# Substitutions in a minibinder against a CBS domain-containing protein

Sequence of the target, a CBS domain-containing protein: MGEALISDLILTDEHTTVGVDDSIVEGTKRLIDMPGGVLIVLDESENVKGVMGTHQILKAVAQGMDLSSATCGEAMELDVLQVKLSEKIADVLPIINERKPQAVVAVDDDGVFSGYFSPNDYRQAMSRLDNMPAIRSLDE

Sequence of the starting minibinder: SEAEQEALKLAIKLLIRMFERMLEENGGDEFEFDEEEAEAMREFFKNFGENEDFDEAYEAFRQGNLRDFLEALRKLLERLEQ

Predicted structure:
């Protein structure tokens, strides 16, 4: 359990990707097809630049942005923690709890986007680690 | 404008889909937004506060009742598509 790596997780659901220059309308349409998910905003090299969810879209509409021309890069959330597939889950979870990032994404050793670590993944990982006394600092 | 109307309808559709999933997963009558989500919701509804359907949706949101909010959003979308 303590040796489990980020790469051992299934990180393929609850998200889709868009480019930095994609319109917010296009991003919104993709989220409608995947309720509860997020958009991972990537540059041309598939490096993560940010994420977009429902509240970024709500703010854009409320602020009167022209969503047909405004880009995902202009509206995206920047507070994204990147973790490597080779890192241990037990090492990552305390960092997430301390920093409280808006989103967590997995990358390979070259920094290329490799998966989305959702709040559901966090809850499942935390449930599994409750049986490991060394990780129970959250209880205290 | 037509672009603004499309964007508004899409945003409401997105909210409907999000809360439909939440209802299916929790079955609960109450929900919580974090502070940033709550602020975005308040700003969204205040910009349209002269519309009765928006006022109804905003009140359901304030009360935190998941089913009522979802019903109000569906009514709002139906009105906007007329």
């Amino acid at each position: 359990m303590g040796e489990a790596l980020i790469s051992d997780l299934i990180l393929t659901d609850e998200h889709t990707t868009v480019g930095v220059d994609d319109s917010i309308v296009e991003g919104t349409k993709r989220l409608i097809d995947m309720p509860g998910g997020v958009l991972i905003v990537l540059d041309e090299s598939e490096n993560v630049k940010g994420v977009m969810g429902t509240h970024q879209i709500l703010k854009a509409v409320a602020q009167g942005m022209d969503l047909s021309s405004a880009t995902c890069g202009e509206a995206m959330e920047l507070d994204v923690l990147q973790v490597k597939l080779s890192e241990k889950i037990a090492d990552v979870l305390p960092i997430i709890n301390e920093r409280k990032p808006q989103a967590v994404v997995a990358v390979d050793d070259d920094g290329v986007f490799s998966g989305y670590f959702s709040p559901n993944d966090y809850r499942q990982a935390m449930s599994r680690l409750d049986n490991m006394p060394a990780i129970r600092s959250l209880d205290e | 404008s037509e672009a603004e109307q499309e964007a508004l309808k899409l945003a409401i559709k997105l909210l409907i889909r999000m809360f439909e999933r939440m209802l299916e997963e929790n079955g609960g009558d109450e929900f919580e937004f974090d502070e940033e989500e709550a602020e975005a919701m308040r700003e969204f509804f205040k910009n349209f506060g002269e519309n009765e359907d928006f006022d109804e949706a905003y009140e359901a949101f304030r009360q935190g009742n998941l089913r009522d909010f979802l019903e109000a959003l569906r009514k709002l979308l139906e009105r906007l598509e007329q």

All structures and binding effects described here are computed estimates that would require confirmation by experiment.

## Val40

With valine in place of the binder's Ala40, predicted binding went up. From the second helix, alanine had touched only the target's Lys59, whereas valine also reached His55 and Leu58. Its branched side chain probably filled space that a methyl group had left open. This variant became the reference, the design on which further substitutions were made and judged.

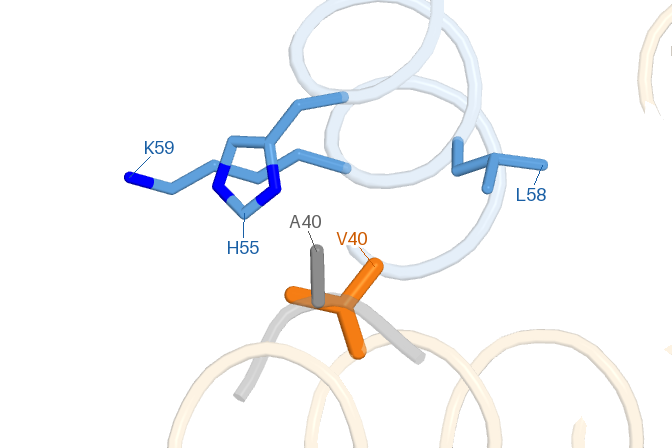
Valine in place of Ala40 beside His55, Leu58 and Lys59, with the old side chain gray, the new one orange and target residues blue. Only one of the repeated predictions is pictured each time, with dashes for its possible hydrogen bonds; some don't hold up in repeat predictions, and the text doesn't count them.

## Tyr48

As far as predicted binding went, tyrosine in place of Phe48 was neutral. Phenylalanine had rested against the target's Val61, which tyrosine only grazed, suggesting that this contact contributed little. The reference kept Phe48.

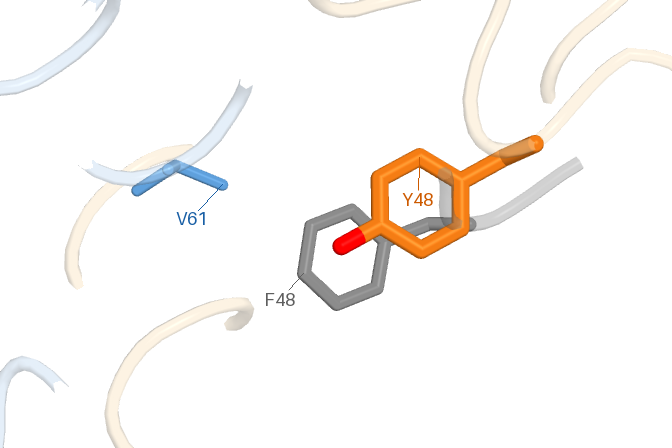
Tyrosine in place of Phe48, near the target's Val61.

## Ala10, Leu21 and Ala47

Alanine in place of Leu10, leucine in place of Arg21 and alanine in place of Asn47 probably made a far worse binder. The original residues had met the target's Lys29, Pro35 and Ala62, respectively, with Asn47 hydrogen-bonding to the Ala62 backbone. No reliable bound arrangement emerged, and this variant, which was dropped, could not separate the three effects.

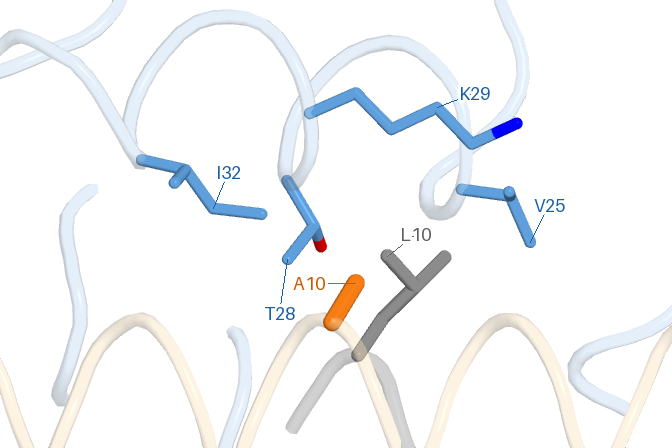
Alanine in place of Leu10, with the target's Val25, Thr28, Lys29 and Ile32.

## Glu13 and Val47

Grafting glutamate in place of Lys13 and valine in place of Asn47 onto the reference improved its modelled grip. Glu13 settled against the target's Ile32, which lysine had only brushed. Val47 exchanged the backbone hydrogen bond to Ala62 for nonpolar contact with Val61, and the binder's Met18 gained contact with Pro35. Better packing may have outweighed the lost bond. Both substitutions were carried forward.

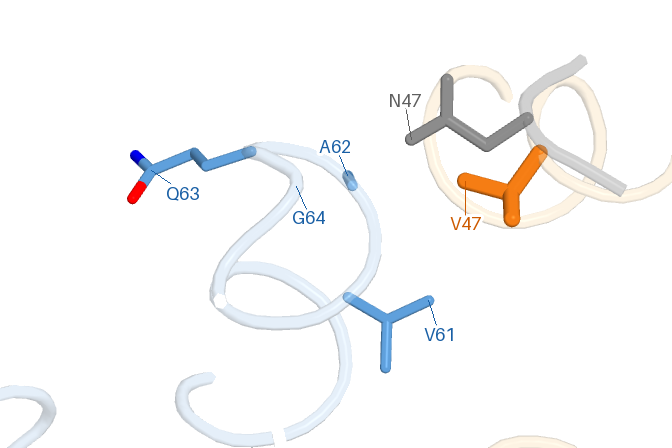
Valine in place of Asn47, near the target's Val61 and Ala62.

## Phe14 and Asp36

Once phenylalanine was introduced in place of Leu14 and aspartate in place of Glu36, the computed interaction weakened sharply. Phe14, in the first helix, kept leucine's contacts with the target's Thr28, Leu31, Ile32 and Thr54 and added Ile57. The shorter Asp36 lost His55, and the binder's Met18 lost Pro35. The ring may have crowded a site already well filled, although its effect was not isolated. Neither was kept.

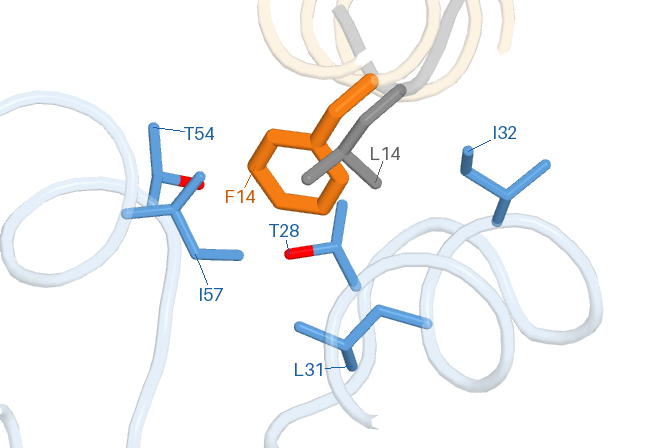
Phenylalanine in place of Leu14, among the target's Thr28, Leu31, Ile32, Thr54 and Ile57.

## Ala36, Ile40 and Asp50

Alanine in place of Glu36, isoleucine in place of Val40 and aspartate in place of Glu50 were together a predicted loss for binding. Ala36 gave up the target's His55, Ile40 kept His55 and Leu58 but lost Lys59, and the binder's Met18 left Pro35. Loop position 50 had no lasting target contact in either form. Thinner packing may explain the decline, and the reference stood.

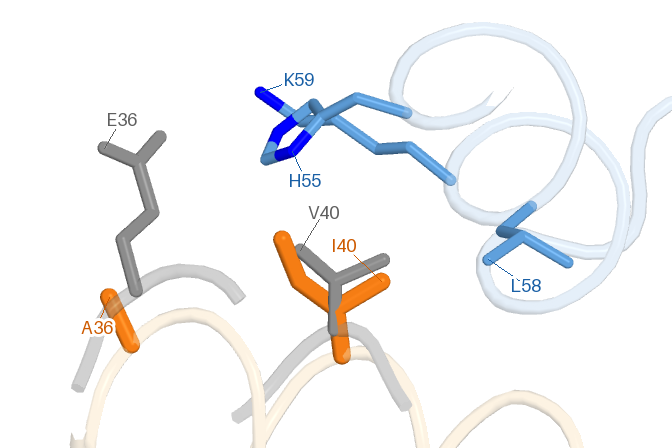
Isoleucine in place of Val40 and alanine in place of Glu36, beside the target's His55, Leu58 and Lys59.

## Tyr14, Tyr18 and Trp40

With tyrosine in place of both Leu14 and Met18, and tryptophan in place of Val40, predicted binding went down. Tyr14 added the target's Pro35 and Ile57 and a hydrogen bond to Thr54, while Tyr18 added Gly36. Trp40 hydrogen-bonded to His55 but lost Leu58, and the binder's Arg17 formed a salt bridge with Asp33. These gains may not have repaid the cost of fitting three large rings, and the variant was set aside.

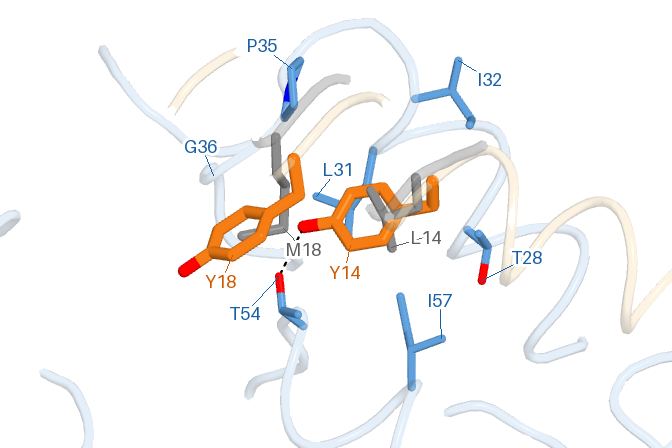
Tyrosines in place of Leu14 and Met18, near the target's Leu31, Ile32, Pro35, Gly36 and Thr54.

## Trp44

For predicted binding, tryptophan in place of Phe44 was highly detrimental. Both rings lay against the target's Leu58 and Val61, but with tryptophan the binder's Met41 lost Leu58 and its Met18 lost Pro35. The larger indole apparently disturbed packing elsewhere while gaining no new partner. Phe44 stayed.

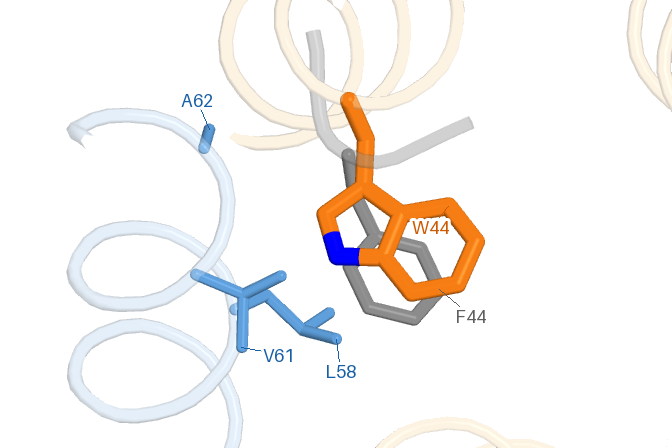
Tryptophan in place of Phe44, with the target's Leu58, Val61 and Ala62.

## Glu8, Gln18 and Asp51

Glutamate in place of Leu8, glutamine in place of Met18 and aspartate in place of Asn51 probably made a better binder. Position 8 still only skimmed the target's Val61, and position 51 formed no stable contact. Gln18 retained Pro35 and hydrogen-bonded to the Gly36 backbone and to Thr54, against which methionine had simply rested. An amide plausibly suited these polar groups, though it was not tested alone. All three entered the reference.

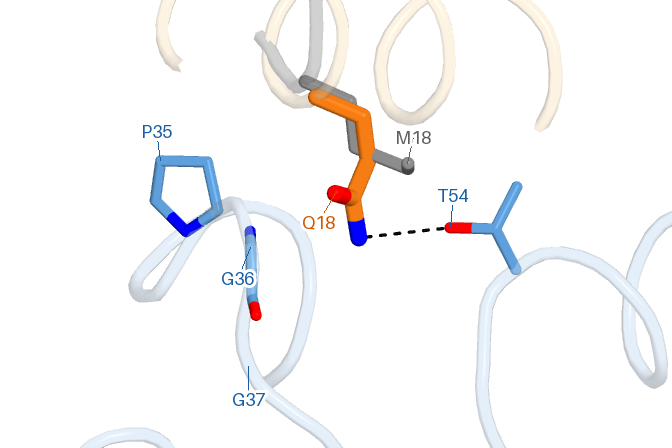
Glutamine in place of Met18, beside the target's Pro35, Gly36 and Thr54.

## Ala10

Grafting alanine in place of Leu10 onto the reference greatly loosened its modelled grip. Leucine had covered the target's Lys29 and Ile32, whereas alanine touched only Thr28. A methyl group seemed too short to cover this patch, which may also explain the earlier triple variant containing Ala10. Leucine was retained.

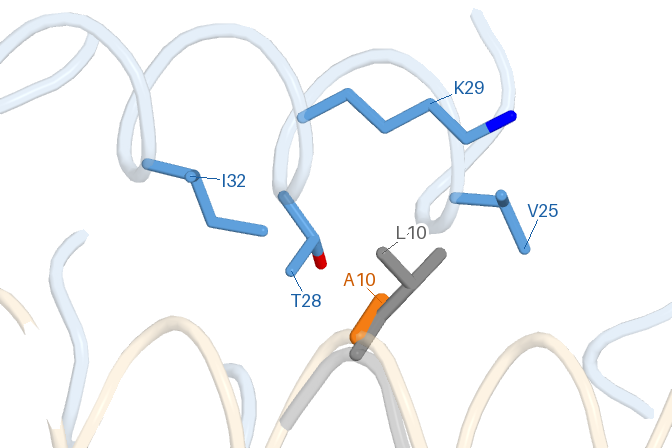
Alanine in place of Leu10, facing the target's Val25, Thr28, Lys29 and Ile32.

## Val11, Tyr19 and Gly36

Once valine stood in place of Ala11, tyrosine in place of Phe19 and glycine in place of Glu36, the computed interaction strengthened. Ala11 had lightly touched the target's Thr28, Ile57, Leu58 and Val61; valine pressed against Ile57, and the binder's Leu10 gained Thr28. Position 19 remained without a steady partner, and glycine kept only faint contact with His55. Closer nonpolar packing was a plausible, though unisolated, cause. This variant became the reference.

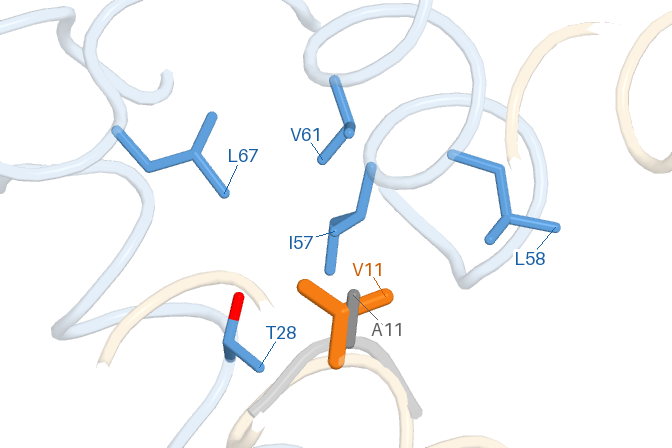
Valine in place of Ala11, among the target's Thr28, Ile57, Leu58, Val61 and Leu67.

## Leu21

Leucine in place of Arg21 was predicted to be binding-neutral. It kept contact with the target's Pro35 but could not form arginine's hydrogen bond to that backbone. The binder's Gln18 took up such a bond and gained packing against Pro35 and Thr54, perhaps compensating. The reference kept arginine.

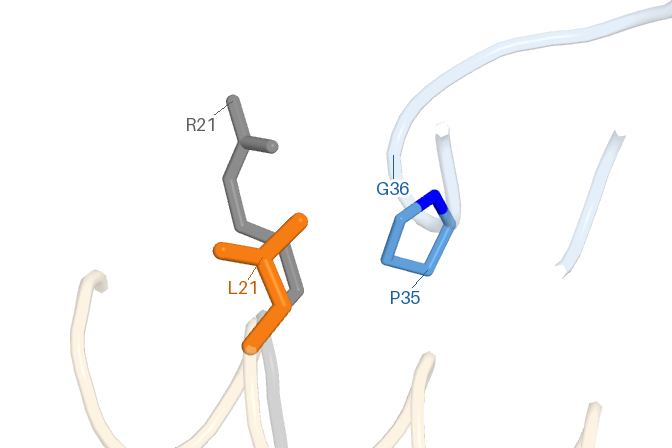
Leucine in place of Arg21, beside the target's Pro35 and Gly36.

## Ile10

With isoleucine in place of Leu10, predicted binding stayed put. The isomer lost the target's Ile32 but held Thr28 and Lys29, apparently supplying enough of the bulk that alanine had lacked. It was not adopted.

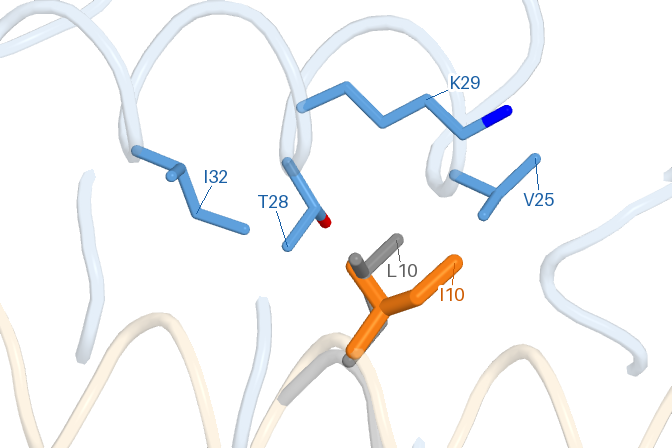
Isoleucine in place of Leu10, with the target's Thr28, Lys29 and Ile32.

## Ala43

In terms of predicted binding, alanine in place of Glu43 was neutral. Either residue made only glancing contact with the target's Ala62, as would suit a peripheral position. The binder's Gln18 gained packing against Thr54, but the reference remained unchanged.

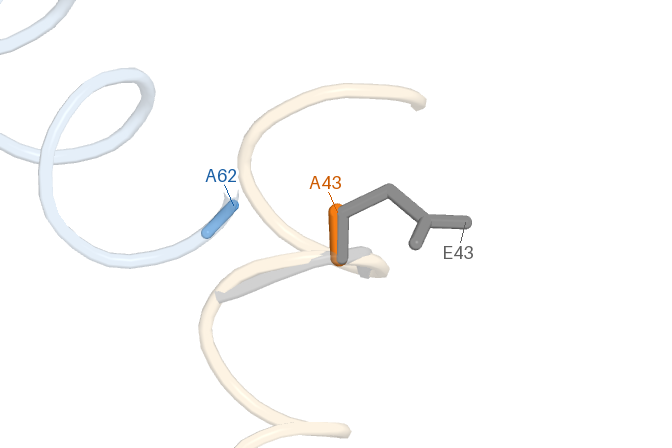
Alanine in place of Glu43, near the target's Ala62.

## Ser3, Lys10 and Tyr13

Serine in place of Ala3, lysine in place of Leu10 and tyrosine in place of Glu13 probably amounted to a neutral change for binding. Position 3 still just brushed the target's Ser68, and Tyr13 maintained contact with Ile32. Lys10 kept Lys29 and traded Thr28 and Ile32 for Val25, its hydrocarbon stem perhaps standing in for leucine. The binder's Glu4 and Ala7 gained Asp66 and Val25, respectively, while its Arg17 lost packing on Ile32. None was carried forward.

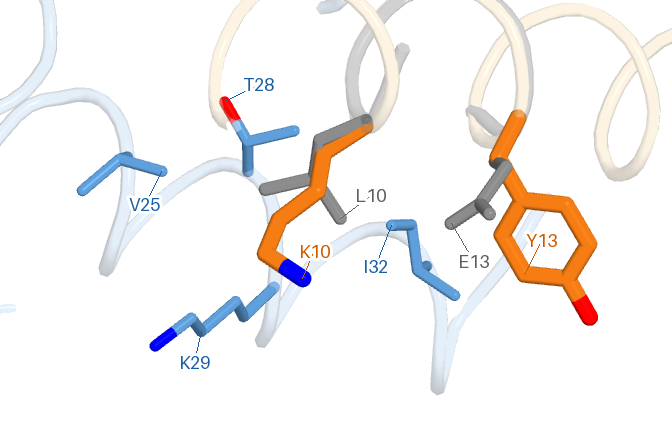
Lysine in place of Leu10 and tyrosine in place of Glu13, with the target's Val25, Thr28, Lys29 and Ile32.

## Lys10, Glu11 and Phe14

Grafting lysine in place of Leu10, glutamate in place of Val11 and phenylalanine in place of Leu14 onto the reference severely loosened its modelled grip. No dependable complex was obtained. Since Lys10 had been tolerated in other company, likelier causes were a charge where valine had met the target's nonpolar Ile57, or the ring at position 14. The variant was discarded.

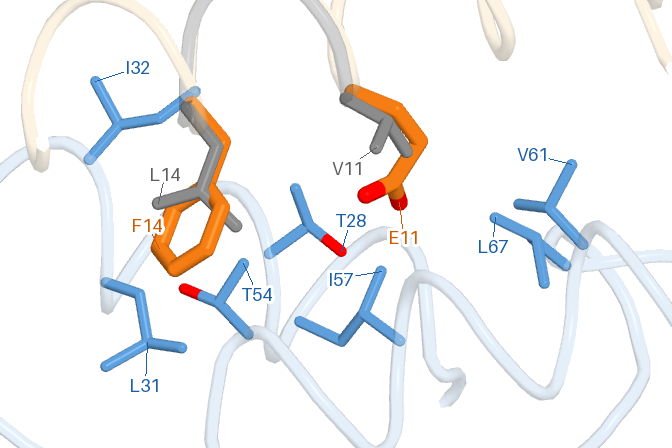
Phenylalanine in place of Leu14 and glutamate in place of Val11, laid onto the reference's pose near the target's Leu31, Ile32, Ile57 and Val61.

## Trp15

Once tryptophan was introduced in place of Leu15, the computed interaction weakened greatly. Like leucine, it touched the target's Leu58. Although the binder's Arg21 gained Gly36, its Leu10, Met41 and Val47 lost Thr28, Leu58 and Val61, respectively, suggesting that the bulky ring unsettled both helices. Leu15 was kept.

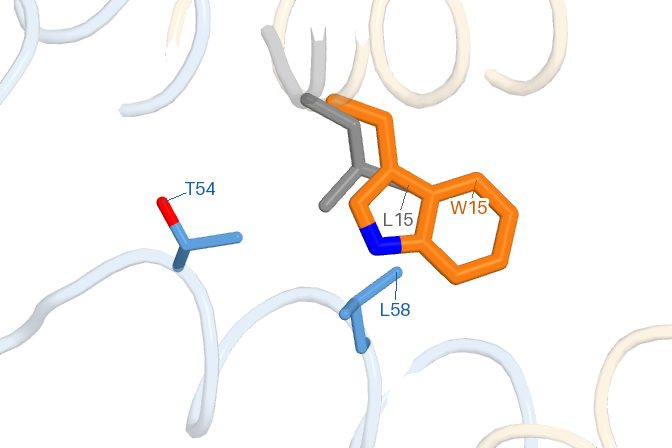
Tryptophan in place of Leu15, beside the target's Thr54 and Leu58.

## Met10, Ile14 and Trp15

Methionine in place of Leu10, isoleucine in place of Leu14 and tryptophan in place of Leu15 were a large predicted loss for binding. The leucines had spanned the target from Thr28 and Ile32 to Leu58, and without them no credible binding mode was found. Trp15 alone might have sufficed, leaving the other two effects unknown. The reference stood.

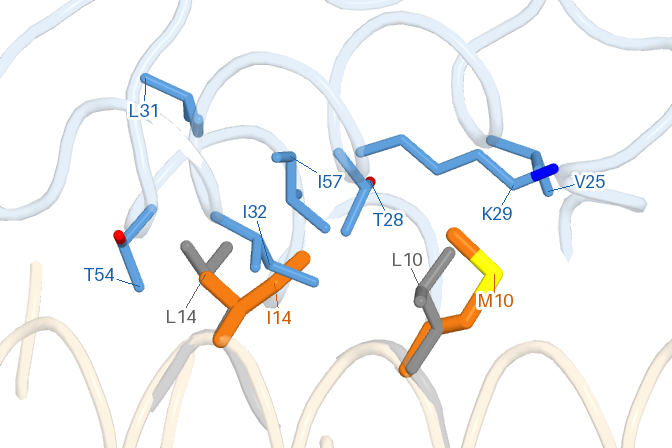
Isoleucine in place of Leu14 and methionine in place of Leu10, laid onto the reference's pose near the target's Thr28, Lys29, Leu31, Ile32 and Thr54.

## What the target asks of a binder

The best design carried Glu8, Val11, Glu13, Gln18, Tyr19, Gly36, Val40, Val47 and Asp51. It had a confidently modelled interface and was predicted to bind far better than the starting minibinder.

Its sequence was: SEAEQEAEKLVIELLIRQYERMLEENGGDEFEFDEGEAEVMREFFKVFGEDEDFDEAYEAFRQGNLRDFLEALRKLLERLEQ

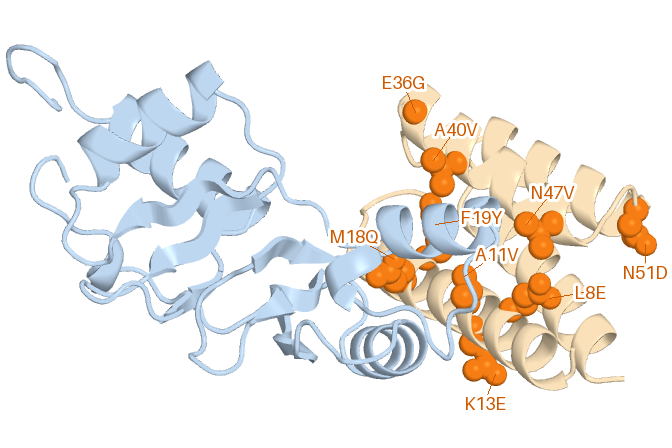
The final complex, with the target pale blue, the binder pale orange and side chains that differ from the start as orange spheres.

The predictions favored closely fitted nonpolar side chains on both helices. On the first, Leu10 and Leu14 covered the target's surface around Thr28 and Ile32, Val11 met Ile57, and Leu15 met Leu58. On the second, Val40, Met41 and Phe44 gathered around Leu58, while Phe44 and Val47 covered Val61. Position 10 appeared to need reach more than a particular shape.

Polar groups suited the neighboring surface, where the binder's Arg17 and Arg21 hydrogen-bonded to the backbone of the target's Ile32 and Pro35, and Gln18 to Thr54, although the Arg21 bond proved dispensable in the models.

The predictions argued against alanine at binder position 10 and tryptophan at 15 or 44. From combined substitutions only, they also cautioned against rings at 14, a charge at 11 and anything larger than valine at 40. Modest enlargement of a small side chain was favored over adding bulk where the fit was already close.